# A nanobody against nucleoid-associated protein AB57_1909

The target was nucleoid-associated protein AB57_1909 from *Acinetobacter baumannii*.

Target sequence: MNINMLMQQAQRMQKDMESNIKKAKEELAQTEVHAEAGGGLVKVTMTGRYIVKRIEINPELLQDEPDMIEDLIAAAVNDAVRQAEVVSEEKMQKANSGMGLPPGLAGMF

Starting nanobody, numbered sequentially along the chain: QLQLVESGGGLVQAGGSMRLSCAASRNVRKDIVGWHRQAPGKQRELVAKILGKIPYYADSVKGRFTISRDNTKNTVYLQMNSLKVEDTAVYYCAAEDFQAGDYYWGQGTQVTVSS

The predicted pose of the binder on its target:
């Protein structure tokens, strides 16, 4: 196999990976995760790209001390991040699975 | 590093009332504090819990039991009214620090409801 054929193959592989990753990111931006804290007293909607779309606070919670409200918001946001990480990892892994690369190499790009 | 000590259990006749106390070794205002019970031969089940000022109850005790707290005494209470024989169990206080994920149990107090 000559060096020109290896370079052409590498370029095609890189282009395919970039296209798949771009599509996955676009899909993640339209994917929502829904997290809660305090049995639903705080609800967070976040995209697979980590954009908070909405935080909903149960009005009963507004009668509590501000630090309780703040702590529940933090807990719900952190849970949303964990859910978004799972969804993002699964989508990116699938985006790379058809390229003939070992799964461990998918994170290198 | 949270210790929970239950008190107030004992023997009571059906239809009677009893108040359980759970004393915490520190302030538990920001913890989820609750009561679980375990009847002989059954799994431990949630009875009631409180987060801030907002209580939750199992369906089997709704309208009969009331959970409350006194943050000046670091104490959570379970007022049990209209007691039934099936309420007989060991009652455990539990606390969850939802930020740290730590969960703490008391040693339990026996409640026996006689017919």
């Amino acid at each position: 196999m000559n060096i020109n054929m290896l370079m052409q193959q590498a370029q095609r592989m890189q282009k395919d990976m970039e296209s798949n990753i771009k599509k996955a990111k676009e899909e993640l931006a339209q994917t929502e995760v829904h997290a809660e804290a305090g049995g639903g007293l705080v609800k967070v909607t976040m995209t697979g790209r980590y954009i908070v779309k909405r935080i909903e606070i149960n009005p009963e919670l507004l009668q509590d001390e501000p630090d309780m409200i703040e702590d529940l918001i933090a807990a719900a946001v952190n849970d949303a991040v964990r859910q978004a990480e799972v969804v993002s990892e699964e989508k990116m892994q699938k985006a790379n699975s058809g390229m003939g690369l070992p799964p461990g190499l998918a994170g290198m790009f | 590093q949270l210790q929970l000590v239950e008190s107030g259990g004992g023997l009571v006749q059906a239809g009677g009332s009893m108040r359980l106390s759970c004393a915490a070794s520190r302030n538990v205002r920001k913890d989820i504090v609750g009561w679980h019970r375990q009847a002989p031969g059954k799994q431990r089940e949630l009875v009631a819990k409180i987060l801030g000022k907002i209580p939750y109850y199992a369906d089997s005790v709704k309208g009969r039991f009331t959970i409350s707290r006194d943050n000046t005494k670091n104490t959570v209470y379970l007022q049990m009214n209209s007691l039934k024989v099936e309420d007989t169990a060991v009652y455990y206080c539990a606390a969850e620090d939802f930020q740290a994920g730590d969960y703490y149990w008391g040693q339990g107090t026996q409640v026996t409801v006689s017919s």

All structures and binding effects here were computed, and would need confirming by experiment.

## The binder's CDR loops

Trial 1 combined I54R in the binder's CDR2 with F98Y in its CDR3, and the variant was predicted to bind less avidly than the start. One swap put a charge in place of a hydrocarbon, and the other added a hydroxyl to an aromatic ring. Neither design could be placed reliably on the target, so contacts offered no explanation. The start remained the reference, the best design so far.

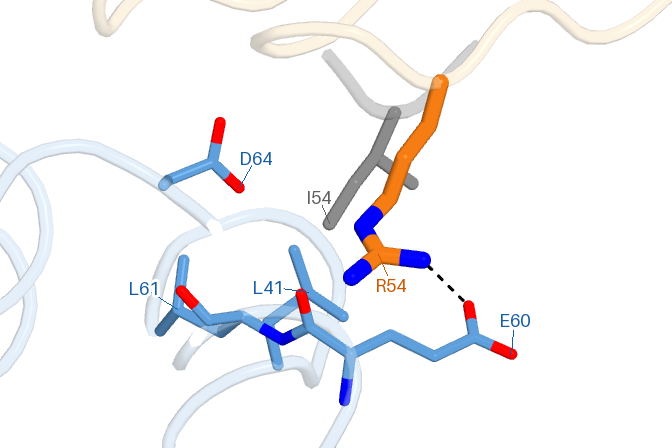
I54R near target Leu41, Glu60, Leu61 and Asp64, with the old side chain gray, the new one orange and target residues blue. The close-ups each come from a single predicted structure, whose polar contacts are dashed; a bond that most other predictions lack is treated as absent in the text.

In trial 2, L51W gave about the same predicted affinity as the reference. Tryptophan is much bulkier than leucine, though still largely hydrophobic. The binding geometry stayed uncertain, leaving no evidence that the ring had found a place on the target, and the swap was not kept.

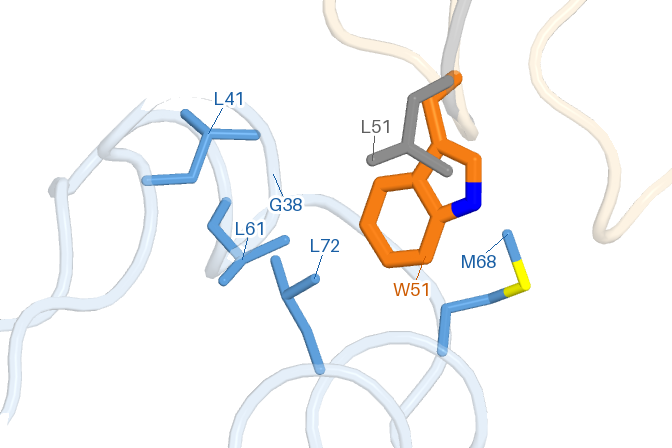
L51W near target Gly38, Leu41, Leu61, Met68 and Leu72.

Trial 3 assessed I54W with F98V, and this variant was computed to bind less strongly than the reference. The pair added a large ring to CDR2 and removed one from CDR3. With no dependable model of the complex, the loss could not be assigned to either swap.

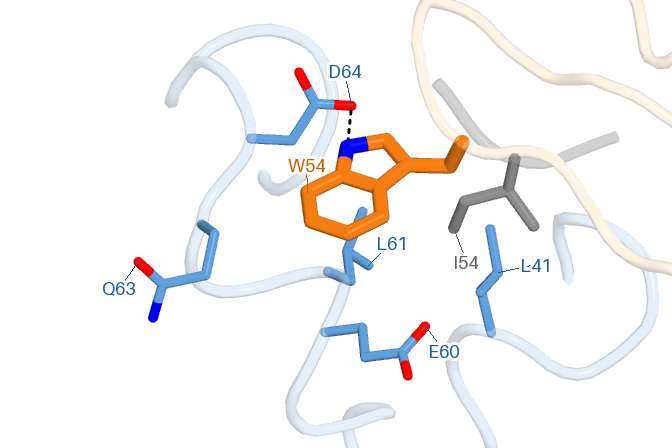
I54W beside target Leu41, Glu60, Leu61, Gln63 and Asp64.

In trial 4, I54T and Q99N appeared neutral for predicted binding. Threonine kept isoleucine's branching in a smaller, more polar form, while asparagine shortened an amide side chain in CDR3. The binder's position was still unresolved, and the reference stood.

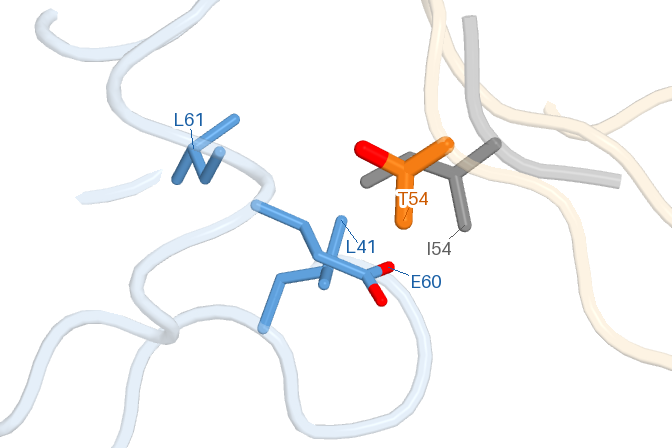
I54T beside target Leu41, Glu60 and Leu61.

The consequence of L51M and G52R, in trial 5, was weakened predicted binding. Replacing glycine restricts a loop's backbone, and arginine also brings bulk and charge. That may have disturbed CDR2, but there were no trustworthy contacts against which to check the idea.

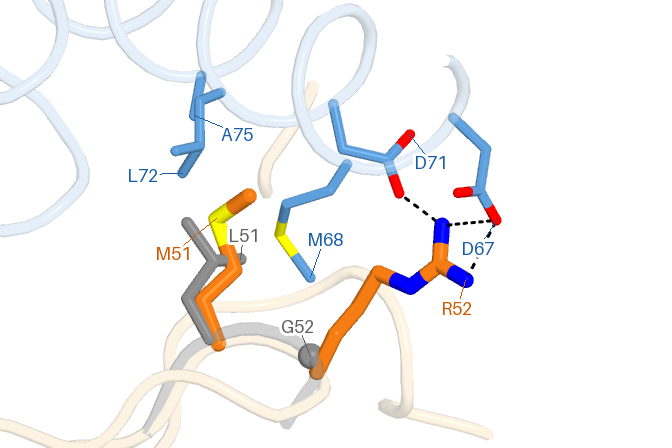
L51M and G52R, with the old binder laid onto the new pose, near target Asp67, Met68, Asp71, Leu72 and Ala75.

With R29N and Q99N, in trial 6, the binder was expected to hold the target less tightly. Again no settled geometry emerged. Because Q99N had been part of a neutral pair, suspicion fell on the loss of Arg29 from CDR1, although that swap was not tested alone.

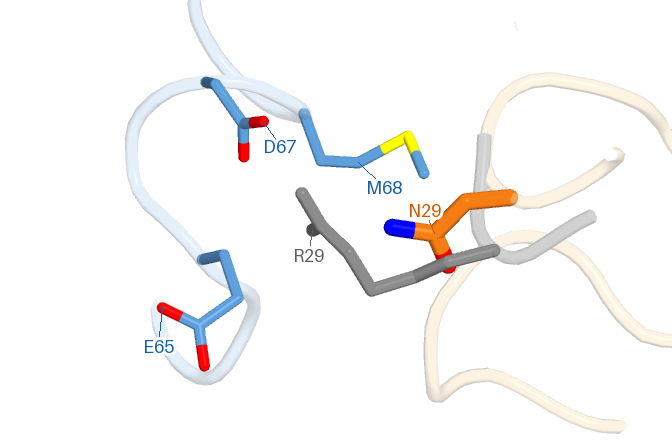
R29N near target Glu65, Asp67 and Met68.

## Around the target's Leu41 and Met68

In trial 7, I54V with Q99L gave a slight gain in predicted affinity. The complex could now be modelled with some confidence. Binder Val54 rested against Leu41, on a target strand, and Glu60, on a helix, while binder Leu99 grazed target Asp71 and Ala75.

A compact hydrocarbon plausibly suited target Leu41, and leucine may have matched the methyl group of target Ala75 better than glutamine had. Their shares could not be separated, and both swaps entered the new reference.

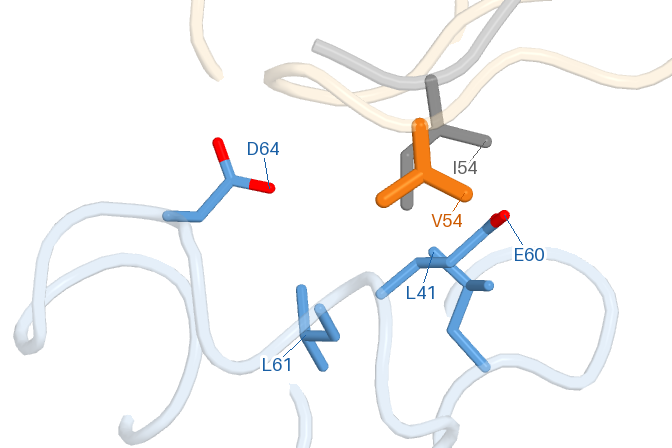
I54V beside target Leu41, Glu60, Leu61 and Asp64.

Trial 8 assessed I32Q with G52H, and the variant was modelled as binding less strongly than this reference. Binder Ile32 had lain against target Gly38, and binder Gly52 had just brushed target Asp64 and Met68. After the swaps, the binder no longer had a well-defined placement. A polar amide may have spoiled the first contact, or histidine may have crowded the second.

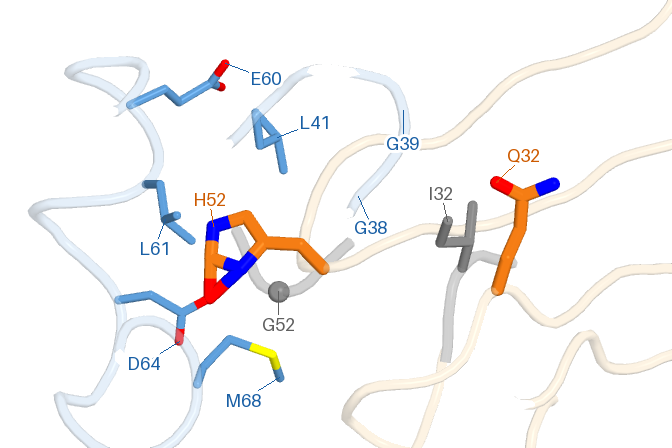
G52H and I32Q among target Gly38, Gly39, Leu41, Glu60, Leu61, Asp64 and Met68.

In trial 9, R29Y and L51M appeared to leave predicted binding about level. Binder Arg29 had formed a salt bridge with target Asp67, whereas tyrosine hydrogen-bonded to target Asp64 and leaned on Met68. Binder Met51 kept leucine's contacts with target Gly38, Leu41 and Leu72, but lost Met68.

Elsewhere, binder Lys53 exchanged a hydrogen bond to the backbone of target Gln63 for a salt bridge with Glu65, and binder Phe98 reached target Asp71. Gains and losses seemingly balanced, and neither swap was retained.

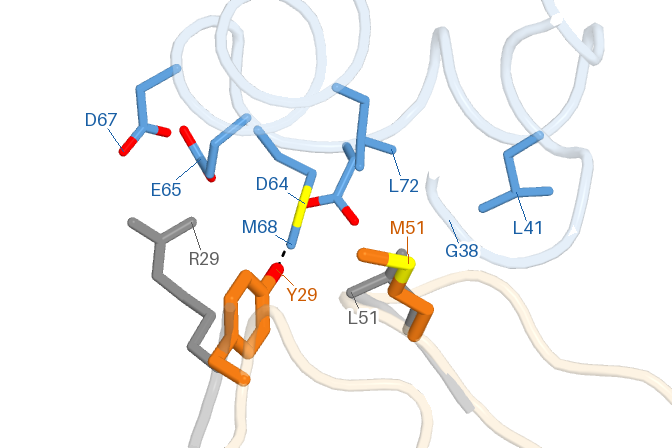
L51M and R29Y among target Gly38, Leu41, Asp64, Glu65, Asp67, Met68 and Leu72.

The consequence of L51V and G101R, in trial 10, was greatly strengthened predicted binding, and both were carried forward. Binder Val51 still met target Gly38, Leu41 and Leu72 but gave up Met68. Binder Phe98 gained target Met68 and Asp71, and binder Leu99 settled against that same aspartate. Binder Ile32 lost target Gly38, and binder Lys53 lost its hydrogen bond to target Gln63.

The shorter valine may have let CDR3 sit closer to the target helix. Binder Arg101, where glycine had made no lasting contact, lay against target Arg82, adding surface but bringing two positive charges together. This trial alone could not divide the credit.

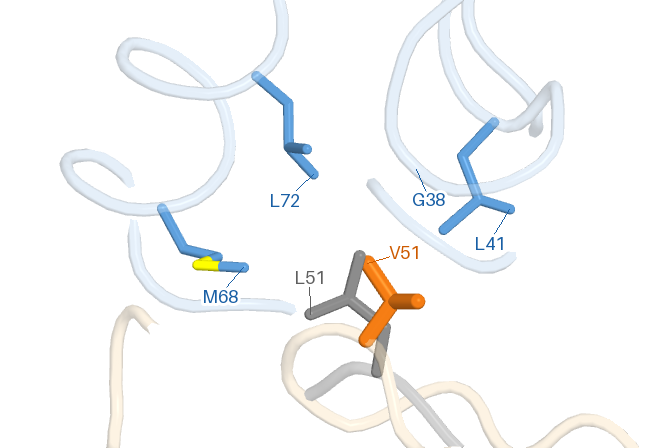
L51V beside target Gly38, Leu41, Met68 and Leu72.

## The target's glycine loop

With V28T and Y56S, in trial 11, the binder was predicted to bind much as before, and the reference was unchanged. Neither side chain at binder position 28 engaged the target steadily. Binder Tyr56 had hydrogen-bonded to the backbone of target Gly38 and touched Leu41, and serine did neither.

Other contacts shifted, perhaps in compensation. Binder Arg29 gained target Glu65 and Met68, and binder Ile32 regained target Gly38, although binder Val51 and Phe98 lost target Leu72 and Ala75, respectively.

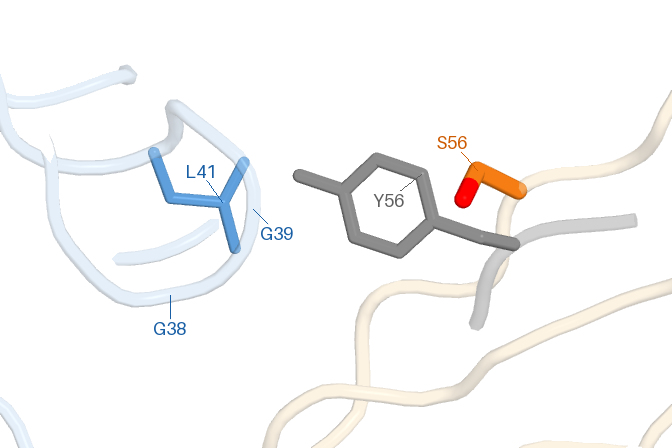
Y56S beside target Gly38, Gly39 and Leu41.

In trial 12, Y56M alone produced a gain in predicted affinity and joined the reference. Methionine gave up the hydrogen bond to target Gly38 and lay across Gly39 and Leu41. Glycines leave their backbone exposed, and a flexible, nonpolar side chain may have followed that surface better than a rigid ring. As with serine, the hydrogen bond seemed dispensable.

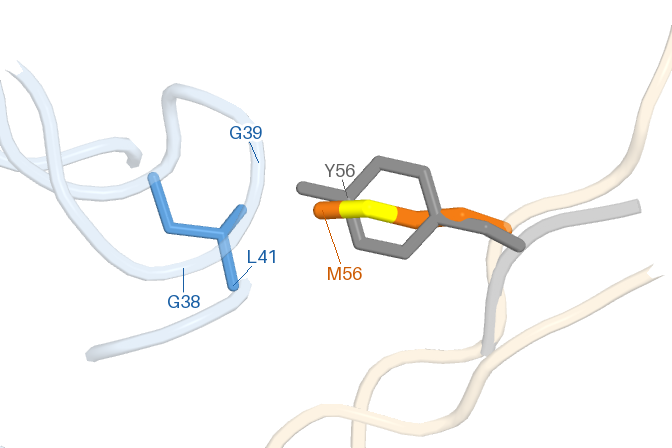
Y56M beside target Gly38, Gly39 and Leu41.

## The target's helices and neighbouring strand

Trial 13 assessed L99A, and the variant was computed to bind less strongly than the reference. Binder Leu99 had covered target Asp71, Ala74 and Ala75, none of which alanine held. Binder Phe98 also shifted from target Met68 and Asp71 to touch Ala37, and binder Arg101 stopped packing against target Arg82. Leucine's reach probably both covered the small helix residues and steadied the rest of CDR3.

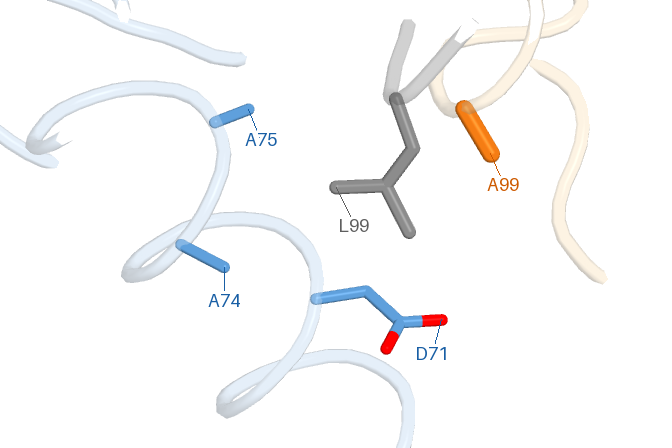
L99A facing target Asp71, Ala74 and Ala75.

In trial 14, V54L and M56F appeared to compromise predicted binding slightly. Binder Leu54 added target Leu61 to valine's partners, Leu41 and Glu60. Binder Phe56 kept target Leu41 but lost Gly39, and binder Val51 lost target Gly38. Poorer coverage of the glycine loop may have outweighed the added contact, though either swap could have been responsible.

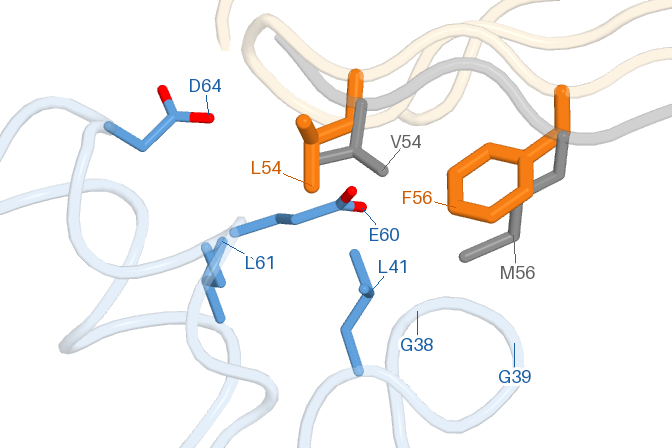
V54L and M56F among target Gly38, Gly39, Leu41, Glu60, Leu61 and Asp64.

The consequence of E96D and R101G, in trial 15, was roughly preserved predicted binding, and the reference stayed. Neither acid at binder position 96 had a stable partner on the target. Glycine at binder position 101 removed both the packing and the like-charge approach to target Arg82, effects that may have cancelled. Binder Lys30 traded its salt bridge with target Asp67 for contact with Met68. The result suggested that L51V had supplied most of the gain in trial 10.

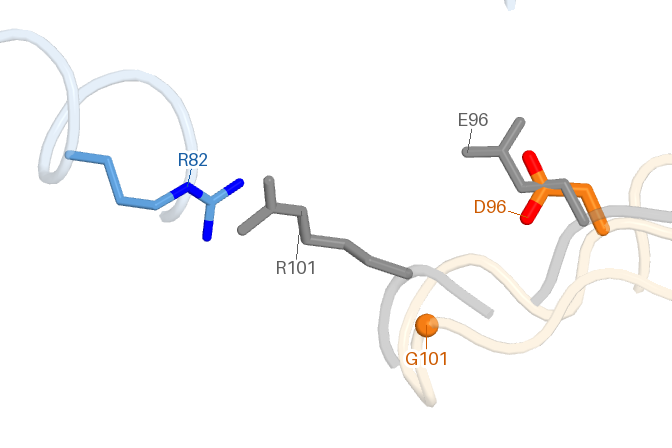
R101G and E96D, shown with target Arg82.

With K30R and F98M, in trial 16, the binder was expected to bind slightly less avidly. Binder Arg30 kept lysine's salt bridges to target Asp67 and Asp71 and added packing against Asp67, while binder Lys53 gained a bridge to target Glu65. Binder Met98 retained target Met68, Leu72 and Ala75 but lacked phenylalanine's contact with Asp71. The broad ring may have covered the helix better, although the pairing left that unproven.

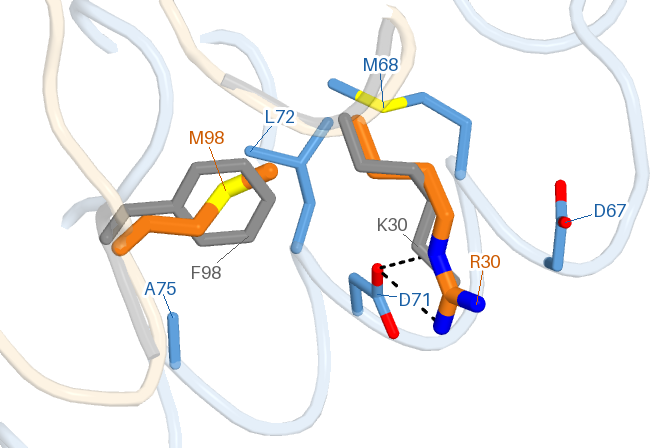
F98M and K30R facing target Asp67, Met68, Asp71, Leu72 and Ala75.

In trial 17, V54I with R101G gave a large loss in predicted affinity. Binder Ile54 touched target Leu61 as well as Leu41 and Glu60, and binder Gly101 left target Arg82 unengaged. Binder Phe98 lost target Asp71 and Ala75, while binder Arg29 and Lys30 gained packing against target Met68 and Asp71, respectively.

Since R101G had been tolerated alongside E96D, isoleucine was the likelier cause. Its extra carbon on a stiff, beta-branched side chain may have displaced the binder. Leucine, of equal size, had accompanied only a slight loss, so shape probably mattered too.

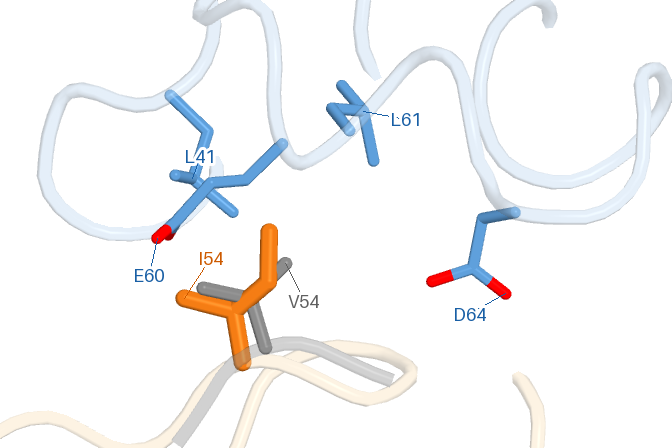
V54I beside target Leu41, Glu60, Leu61 and Asp64.

## The whole interface

The best design was the reference from trial 12, carrying L51V, I54V, Y56M, Q99L and G101R. It was predicted to bind far better than the start, with moderate confidence in the modelled interface.

Final sequence: QLQLVESGGGLVQAGGSMRLSCAASRNVRKDIVGWHRQAPGKQRELVAKIVGKVPMYADSVKGRFTISRDNTKNTVYLQMNSLKVEDTAVYYCAAEDFLARDYYWGQGTQVTVSS

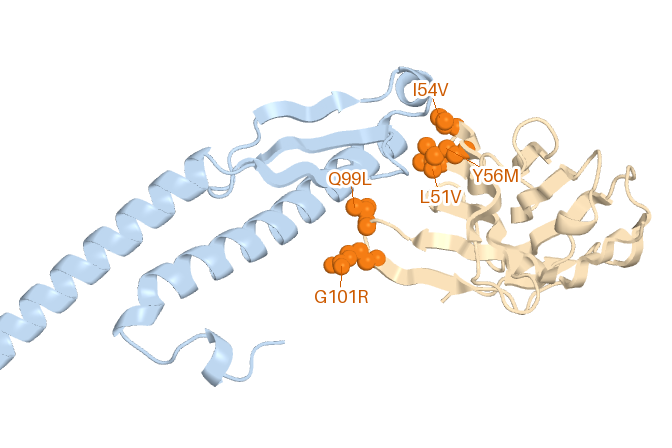
The final complex, with the target pale blue, the binder pale orange and side chains that differ from the start as orange spheres.

The predictions favored two nonpolar patches on the binder. In CDR2, compact valines at positions 51 and 54 and a flexible methionine at 56 gathered around target Leu41 and the glycine loop. In CDR3, an aromatic Phe98 and a long aliphatic Leu99 covered the target helix from Met68 to Ala75. Beside these patches, the binder's positive Arg29 and Lys30 met target Glu65, Asp67 and Asp71, and binder Lys53 hydrogen-bonded to target Gln63 and Asp64. Charge seemed optional at binder positions 29 and 101, where tyrosine and glycine, respectively, appeared in neutral pairs.

The predictions argued against shortening binder Leu99 to alanine. On the weaker evidence of paired swaps, they also disfavored enlarging the binder's Gly52 or Val54, replacing its Phe98, or placing an amide at its positions 29 or 32. Overall, they favored side chains shaped to fit this surface over added bulk or extra contacts.